User: The target is an acyltransferase from bacteria, and the binder is a nanobody of 119 residues.

Target sequence: MWRGLFINWLASSPLLVNPVRASLMRLYGIRTTTNGIRPGCYFAGRDVVIGADTFVNYRCFFDGSAPIRIGKKCGIGMEVLFCTSTHIMGSATERAGHVNPQPITVGDGCWIGARSVILPGVTIGDGCVIGAGAVVNKDCAPNGMYAGVPARRVKELPVED

Starting nanobody: EVQLQESGGGLVQAGGSLRLSCAASGRTALIDRMGWFRQAPGKEREFVAEIKWVSGYTYYADSVKGRFTISRDNAKNTVYLQMNSLKPEDTAVYYCAAEDQDSDGFNYWGQGTQVTVSS

This is the structural model for those sequences.
Amino acid sequence: MWRGLFINWLASSPLLVNPVRASLMRLYGIRTTTNGIRPGCYFAGRDVVIGADTFVNYRCFFDGSAPIRIGKKCGIGMEVLFCTSTHIMGSATERAGHVNPQPITVGDGCWIGARSVILPGVTIGDGCVIGAGAVVNKDCAPNGMYAGVPARRVKELPVED
Amino acid sequence: EVQLQESGGGLVQAGGSLRLSCAASGRTALIDRMGWFRQAPGKEREFVAEIKWVSGYTYYADSVKGRFTISRDNAKNTVYLQMNSLKPEDTAVYYCAAEDQDSDGFNYWGQGTQVTVSS
């Protein structure tokens, strides 16, 4: 659609400095106070909230067919996919049945590694680290390191300083 | 390894209320969801309610929807089942269950607590 050309072609341009890019994304309807969004990010929907002081690296994909909420002070690695689109499994003649989008929530202070995939309906608790290339198909309890395909909790992270 | 301990069962008259509790211990960070099942004499165990551990999303069997409420206390690693408007057909042994991140189904079970609803 025309609004998609605005956000995914114009605002995503590497010719823009980060604050200008963020301002154009806010005009599109992305709710955020951060200016730390790198070029090449794709927004298929507008129902995306990105918390303060969160950094979003190059070429991340925000499905947005259901709400995506990302907390504050997160580091989002390059090419992370937030996939909210899914289908109820259909018959052998059409496996992708009725659409069934599910929201994604990422808590505060998370570090999401490059090329990880966050699947529909996942909630990632505060202070989690998601390893690069992980496929997160289940909720992540706070302060854990999750890695692999499918992602599993592999390490407890310290909760205090 | 997760351990589950139910409490709160008992005898109650029809129309009454009970609250069941299930305390989880051990490696509770690995839990994906918790739930309640029940088994009446001579019947198969049936699903009652579940709650996702982190998100708090709940799901109920049609037979209890509107009457039962599942909830979680994060500080106590405890799940509750508030059962209102109890009927004689709710009489059963109620089991707490948990599913960890590595299973495709509930793989931890409590010992069960008896709920009896008299007419």

Which part of the target does the nanobody sit on, and what holds it there?

Expert: It sits on a patch with mixed charge. Lys138, Arg152 and Arg153 are basic, Asp139 and Glu156 are acidic, and Thr123, Ala141 and Tyr146 offer small or flat surfaces. Counting runs straight along each chain, so every target residue discussed here is numbered above 120 and every binder residue below it.

In the starting design, CDR3 does much of the work: Glu99 forms a salt bridge with target Lys138, and Asp102 forms one with target Arg152. In CDR2, Ser55 hydrogen-bonds to target Asp139 and Val54 lies against Thr123 and its neighbors. In CDR1, Ala29 and Leu30 rest on target Arg153, and Asp32 on Lys138.

The structures are predicted and the binding verdicts are computed from their interfaces, not measured, so whether any design really binds is unknown. Each mutant starts from the best design so far, and its substitutions are kept only if it ranks higher.

User: The first mutant carries D32Y in CDR1 with Q101H and D102N in CDR3. Two acids go. What does that do?

Expert: It ranks far higher than the start, so all three substitutions are kept. Tyr32 now reaches target Asp139 as well as Lys138. His101 keeps its backbone hydrogen bond to Lys138, touches Tyr146 and Arg152, and its side chain bonds to the backbone of Asp139. Asn102 gives up the salt bridge with Arg152 but still rests on it, and its side chain bonds to the backbone of Arg153. The broader contact of an aromatic ring at 32 may help, though the three changes are not separated.

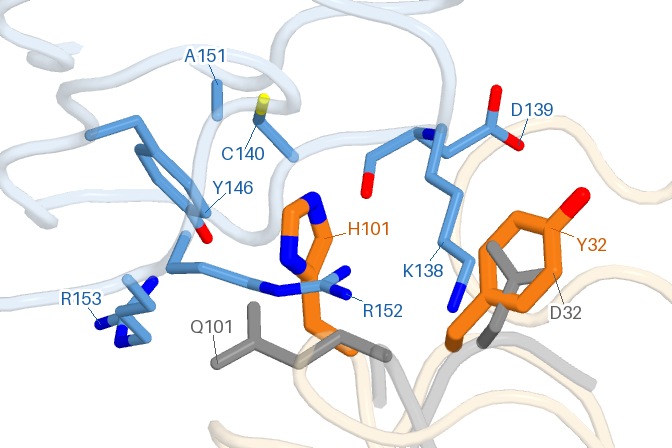
D32Y and Q101H near target Lys138, Asp139, Tyr146 and Arg152, with old side chains in gray, new ones in orange and target residues in blue. Dashes in these pictures mark polar contacts in a single prediction; only those that persist from model to model count as bonds in the text.

User: Next come three neighbors in CDR3: H101I, N102D and S103G. Does the loop tolerate them?

Expert: This mutant is expected to be a much weaker binder, and the model finds no reliable placement for it, so its new contacts can't be read. At stake are the side-chain hydrogen bonds of His101 and Asn102 to the target's backbone at Asp139 and Arg153; Ser103 uses only its own backbone, to Lys138. Isoleucine's side chain cannot hydrogen-bond, which probably contributes.

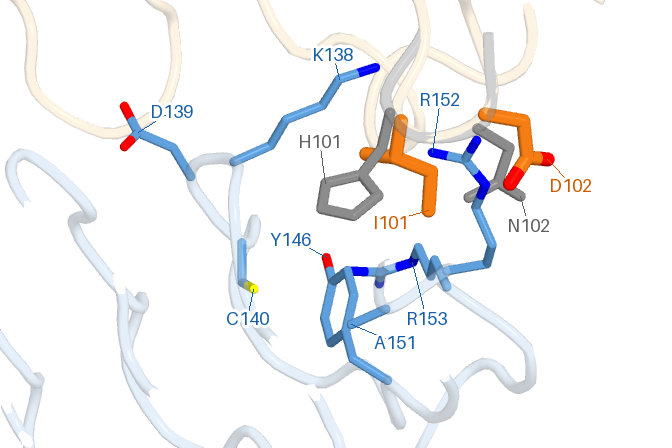
H101I and N102D, laid onto the earlier design's pose, near target Lys138, Asp139, Arg152 and Arg153.

User: What about S55Y in CDR2 together with S103Q in CDR3?

Expert: The pair is computed to be strongly unfavorable, again without a dependable pose. Ser55 had bonded to target Asp139 through both backbone and side chain, while Ser103 offered a backbone bond to Lys138. Tyrosine is far bulkier than serine, so crowding at 55 is a plausible cause, but S103Q is not ruled out.

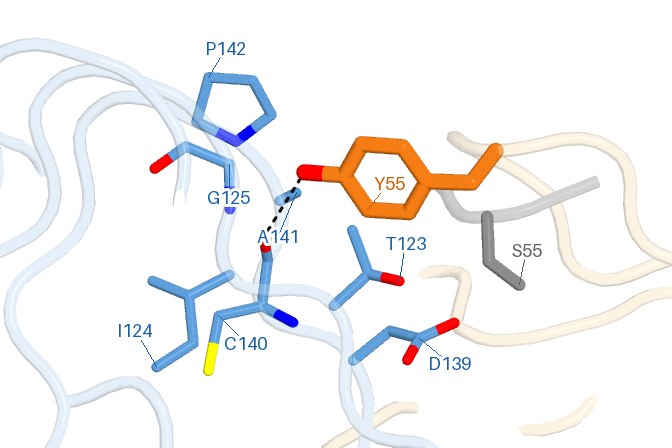
S55Y near target Thr123, Asp139 and Ala141.

User: Y32F removes just a hydroxyl from CDR1, and S103A removes another from CDR3. Is that noticeable?

Expert: Yes, the mutant ranks lower, though not drastically. Phe32 still rests on target Lys138 and Asp139, and Ala103 keeps the backbone bond to Lys138. The listed contacts therefore don't explain the drop; losing polar hydroxyls may matter in a way they don't show.

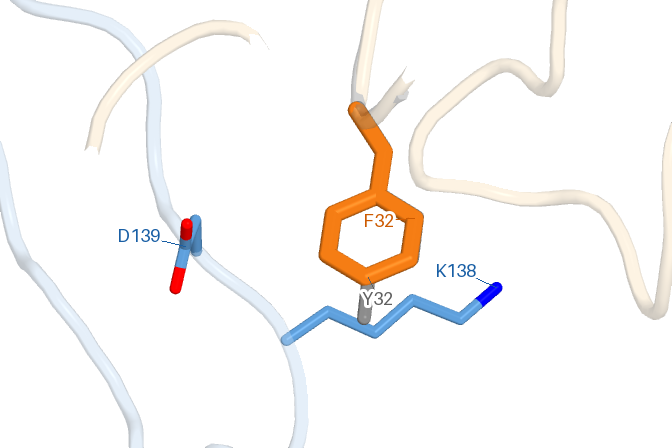
Y32F beside target Lys138 and Asp139.

User: Now Y57H in CDR2, with D100S and N102F in CDR3. Which of those residues were touching the target?

Expert: Mainly Asn102, and the mutant comes out far behind in the prediction, with no trustworthy pose. Tyr57 had no steady contact and Asp100 only grazed target Lys138. Asn102 lay on Arg152 and bonded to the backbone of Arg153. Phenylalanine's side chain cannot make that hydrogen bond, a likely part of the problem.

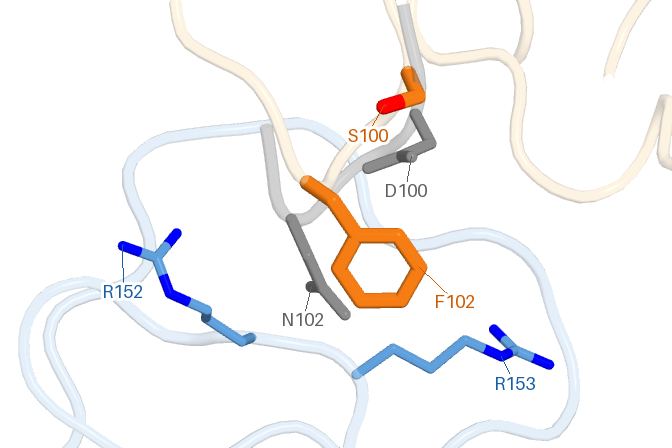
N102F and D100S near target Arg152 and Arg153.

User: Y32F returns, this time with V54I in CDR2 and E99I in CDR3. How does this more greasy version do?

Expert: It is expected to reduce affinity sharply, and the complex is not placed with confidence. Val54 had touched target Thr123, Asp139 and Ala141, and Glu99 held the salt bridge with Lys138. Isoleucine has no charge to offer that lysine, so E99I is a reasonable suspect, although the mutant doesn't isolate it.

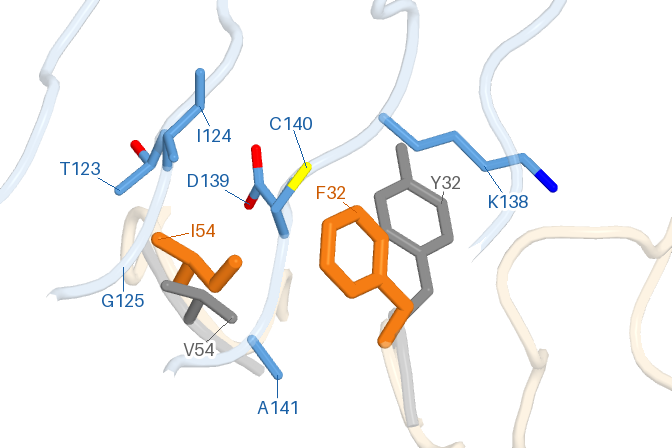
V54I and Y32F, laid onto the earlier design's pose, near target Thr123, Lys138, Asp139 and Ala141.

User: Consider larger aromatics: Y32W in CDR1, S55Y in CDR2 and H101F in CDR3.

Expert: That mutant ranks far lower, and its pose is too uncertain to interpret. The residues replaced include Ser55, with its bonds to target Asp139, and His101, whose side chain bonds to the backbone of the same residue. Phenylalanine keeps a ring at 101 but not the hydrogen-bonding ability, which may be part of the cost.

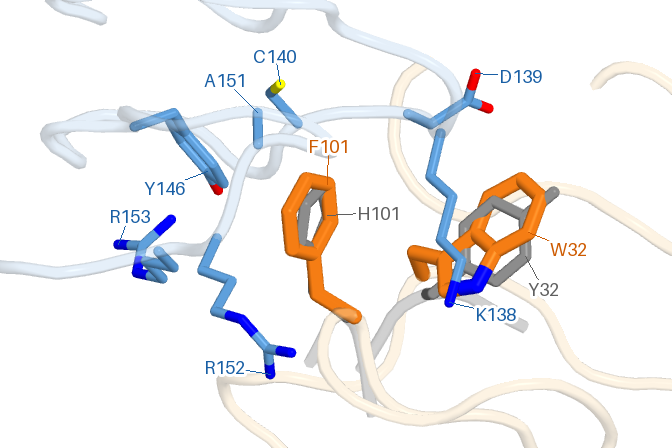
H101F and Y32W near target Lys138, Asp139, Tyr146 and Arg152.

User: Then A29S and L30Y in CDR1, plus Y57S in CDR2. Does CDR1 have more to give?

Expert: The prediction says so: this mutant comes out ahead, and its three substitutions join the best design so far. Ala29 only grazed the target, whereas Ser29 hydrogen-bonds to target Glu156. Tyr30 rests on Arg153, as Leu30 did, and position 57 has no steady contact before or after. The new polar bond at 29 is the clearest gain, though it can't be given sole credit.

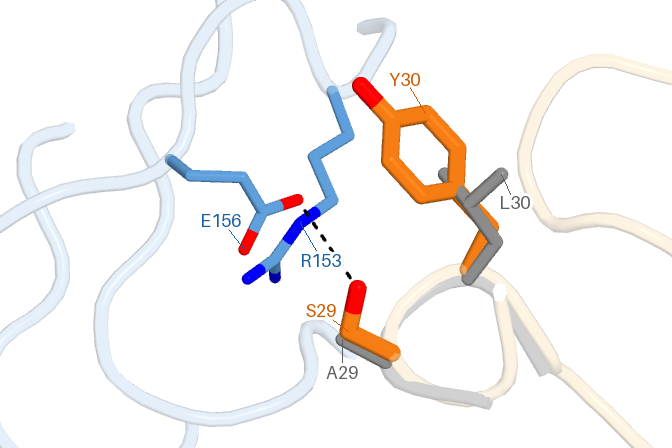
A29S and L30Y near target Arg153 and Glu156.

User: S29F now replaces that serine, with N102D and D104T in CDR3. What changes?

Expert: The mutant is expected to be a much weaker binder. Phe29 loses the bond to target Glu156 and merely brushes Ala141. Asp102 still lies on Arg152 but no longer bonds to the backbone of Arg153, His101 loses its contact with Arg152, and Thr104 gives up a faint touch on Lys138. Fewer polar contacts fit the large drop, with the blame shared.

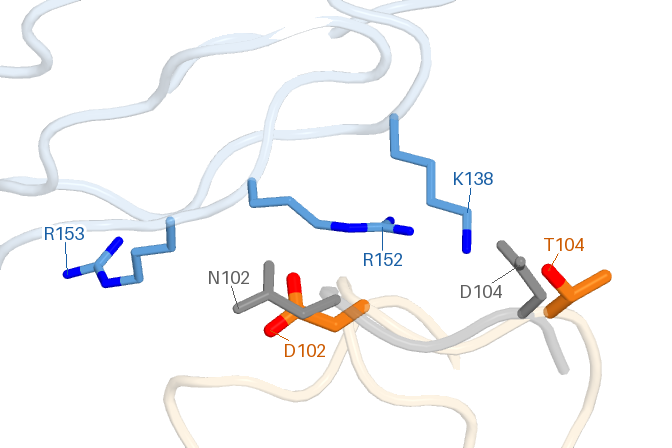
N102D and D104T near target Lys138, Arg152 and Arg153.

User: How about V54Y and S55T in CDR2, with S103Y in CDR3?

Expert: It ranks lower, despite one gain. Tyr54 shifts to target Thr123, Gly125 and Pro142, leaving Asp139 and Ala141. Thr55 touches Thr123 but loses the hydrogen bond to Asp139. Tyr103 keeps its backbone bond to Lys138, and nearby Asp104 picks up a salt bridge with that lysine. The added bulk in CDR2 may disturb a close fit, outweighing the new salt bridge.

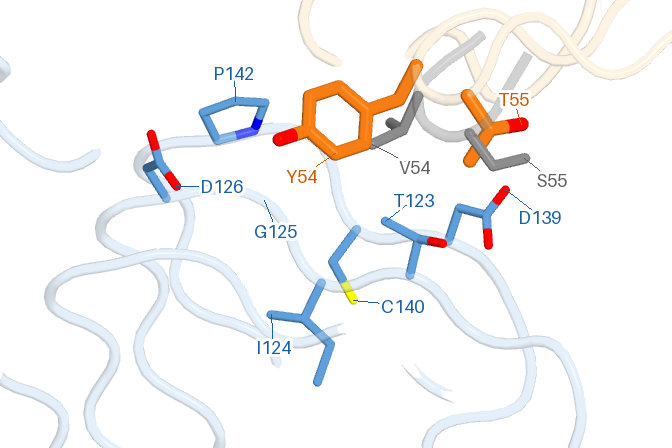
V54Y and S55T near target Thr123, Gly125, Asp139 and Pro142.

User: Y30Q in CDR1, with N102Y and S103E in CDR3?

Expert: This one is computed to be strongly unfavorable and has no settled pose. Tyr30 had rested on target Arg153, while Asn102 touched Arg152 and bonded to the backbone of Arg153. Tyrosine is much larger than asparagine, so it may not fit at 102; the other two changes could contribute as well.

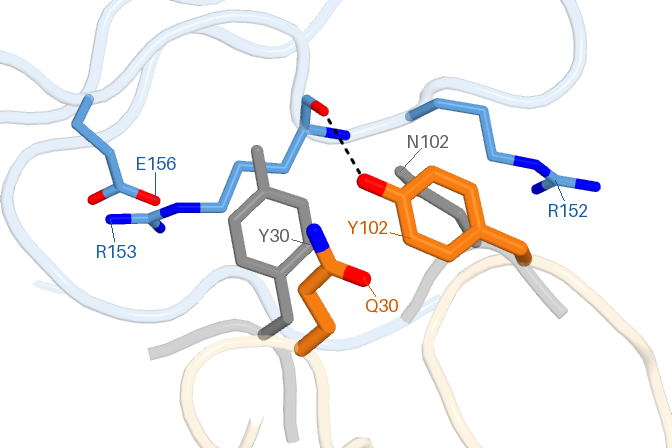
N102Y and Y30Q near target Arg152, Arg153 and Glu156.

User: S29F and N102D appear together again, now with Y30S. Does the outcome differ from their earlier pairing?

Expert: No, the mutant again falls far behind in the prediction. Phe29 lies on target Arg153 and Glu156 this time, but without the hydrogen bond to Glu156. Ser30 reaches nothing steadily, Asp102 loses its bond to the backbone of Arg153, and His101 loses Arg152. Serine is probably too small to replace the tyrosine ring's contact at 30.

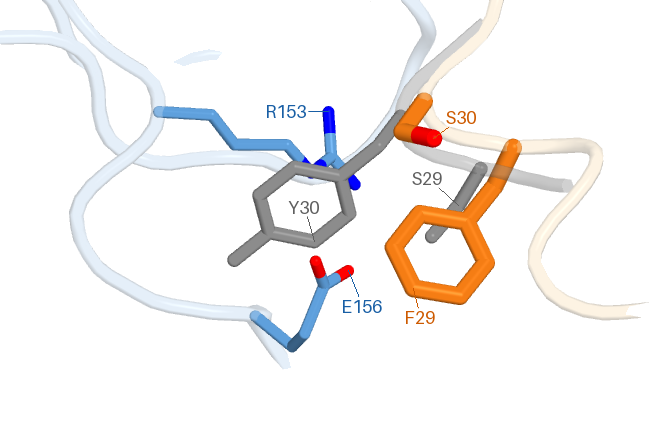
S29F and Y30S near target Arg153 and Glu156.

User: W53L in CDR2 and S103D in CDR3 come next. Position 53 has no steady contact, so is there anything to gain?

Expert: There is: the mutant is expected to enhance affinity, and both substitutions are kept. Leu53 still makes no steady contact, and Asp103 retains the backbone bond to target Lys138. The visible gain is next door, where Asp104 forms a salt bridge with Lys138. More negative charge near a lysine plausibly helps, but what W53L adds is unclear.

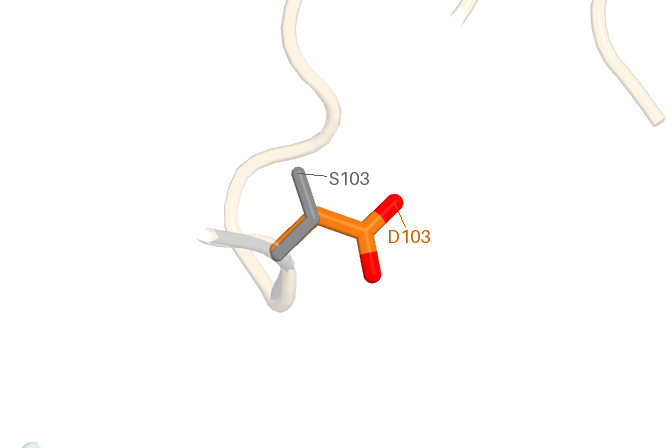
S103D in CDR3, with no target residue close enough to be drawn.

User: Try three gentler changes: Y30N and Y32F in CDR1, and S55T in CDR2.

Expert: Together they rank far lower. Asn30 still rests on target Arg153, and Phe32 on Lys138 and Asp139. Thr55 stays against Thr123 but loses the hydrogen bond to Asp139. That is the one listed loss, and it may not account for so large a drop.

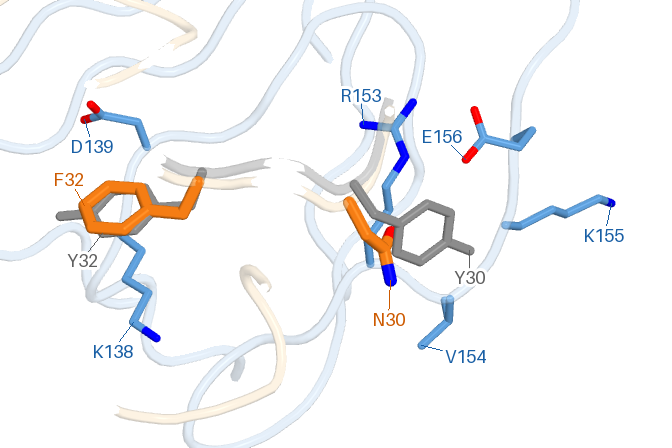
Y30N and Y32F near target Lys138, Asp139, Arg153 and Glu156.

User: And S29A in CDR1 with V54M and S55A in CDR2?

Expert: The mutant comes out behind, by a plain margin. Ala29 loses the hydrogen bond to target Glu156 and only grazes the surface. Met54 keeps Val54's contacts and adds Pro142, while Ala55 bonds to Asp139 through its backbone but leaves Thr123. Two serine side chains that could hydrogen-bond are gone, which probably outweighs methionine's extra contact.

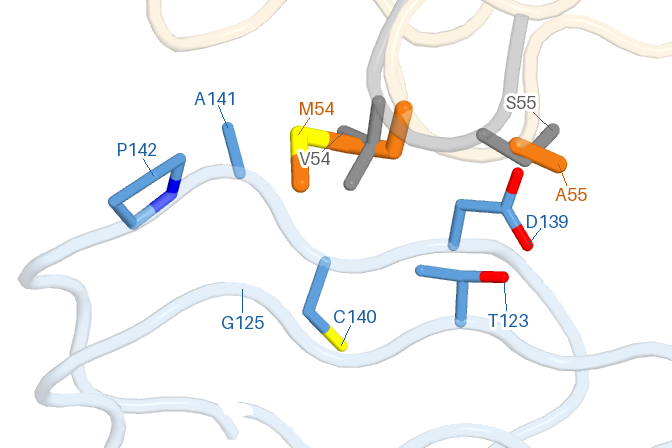
V54M and S55A near target Thr123, Asp139, Ala141 and Pro142.

User: The next mutant has Y30R in CDR1, with D103G and D104E in CDR3. Can arginine take tyrosine's place?

Expert: Not in this combination, which is expected to be a weaker binder. Arg30 only skims target Arg153 and Glu156; two like charges are a poor match, which may explain the thin contact with Arg153. Gly103 keeps its backbone bond to Lys138, but Glu104 loses the salt bridge with that lysine even though it is still an acid.

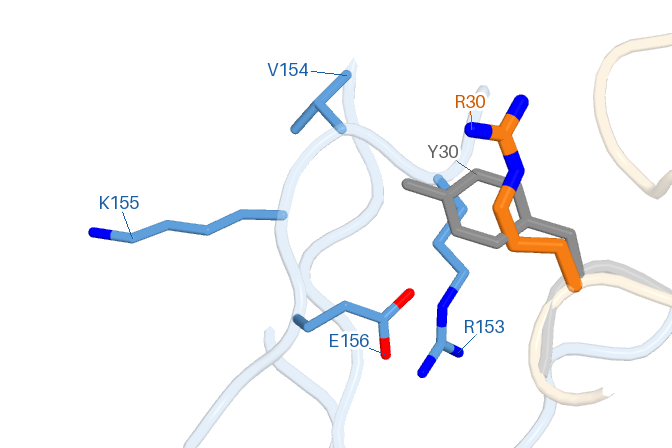
Y30R near target Arg153, Lys155 and Glu156.

User: Which design is the best overall?

Expert: It is the one that gained W53L and S103D, on top of D32Y, Q101H, D102N, A29S, L30Y and Y57S. It ranks far higher than the start, and its predicted pose is confident.

Best design: EVQLQESGGGLVQAGGSLRLSCAASGRTSYIYRMGWFRQAPGKEREFVAEIKLVSGSTYYADSVKGRFTISRDNAKNTVYLQMNSLKPEDTAVYYCAAEDHNDDGFNYWGQGTQVTVSS

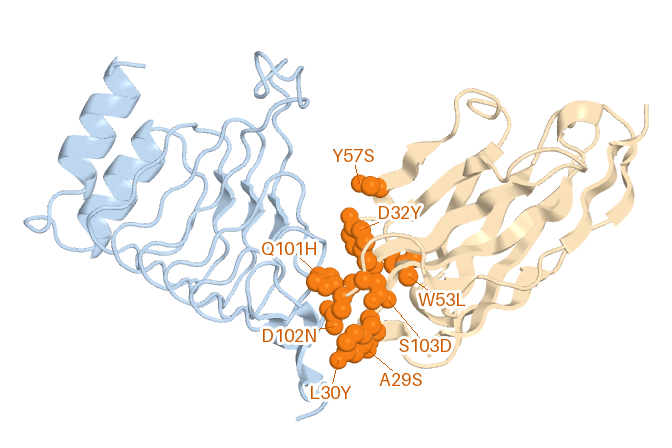
The whole final complex, target in pale blue and binder in pale orange, with the side chains that differ from the start as orange spheres.

User: So what does this target want from a binder?

Expert: The predictions favor acids facing target Lys138. Glu99 and Asp104 both pair with it, and neither isoleucine at 99 nor threonine or glutamate at 104 appears in a mutant that ranks higher.

Beside them, the predictions favor side chains that can hydrogen-bond to the target's backbone: histidine at 101 and asparagine at 102. Greasy replacements at either position, and a return to aspartate at 102, occur only in mutants that fall far behind.

In CDR1, they favor a small polar serine at 29 for target Glu156, and tyrosines at 30 and 32 over Arg153 and Lys138. Phenylalanine at 32 keeps the contacts yet never ranks higher. In CDR2, compact residues suit the surface around Thr123 and Asp139: valine at 54 and serine at 55, where every larger replacement, and alanine at 55, comes with a lower rank.

Position 103 bonds through its backbone, so its side chain seems less decisive, though aspartate is in the best design. Positions 53 and 57 make no steady contact, and their value remains open. Because substitutions were always combined, these are preferences to test one at a time, not settled rules.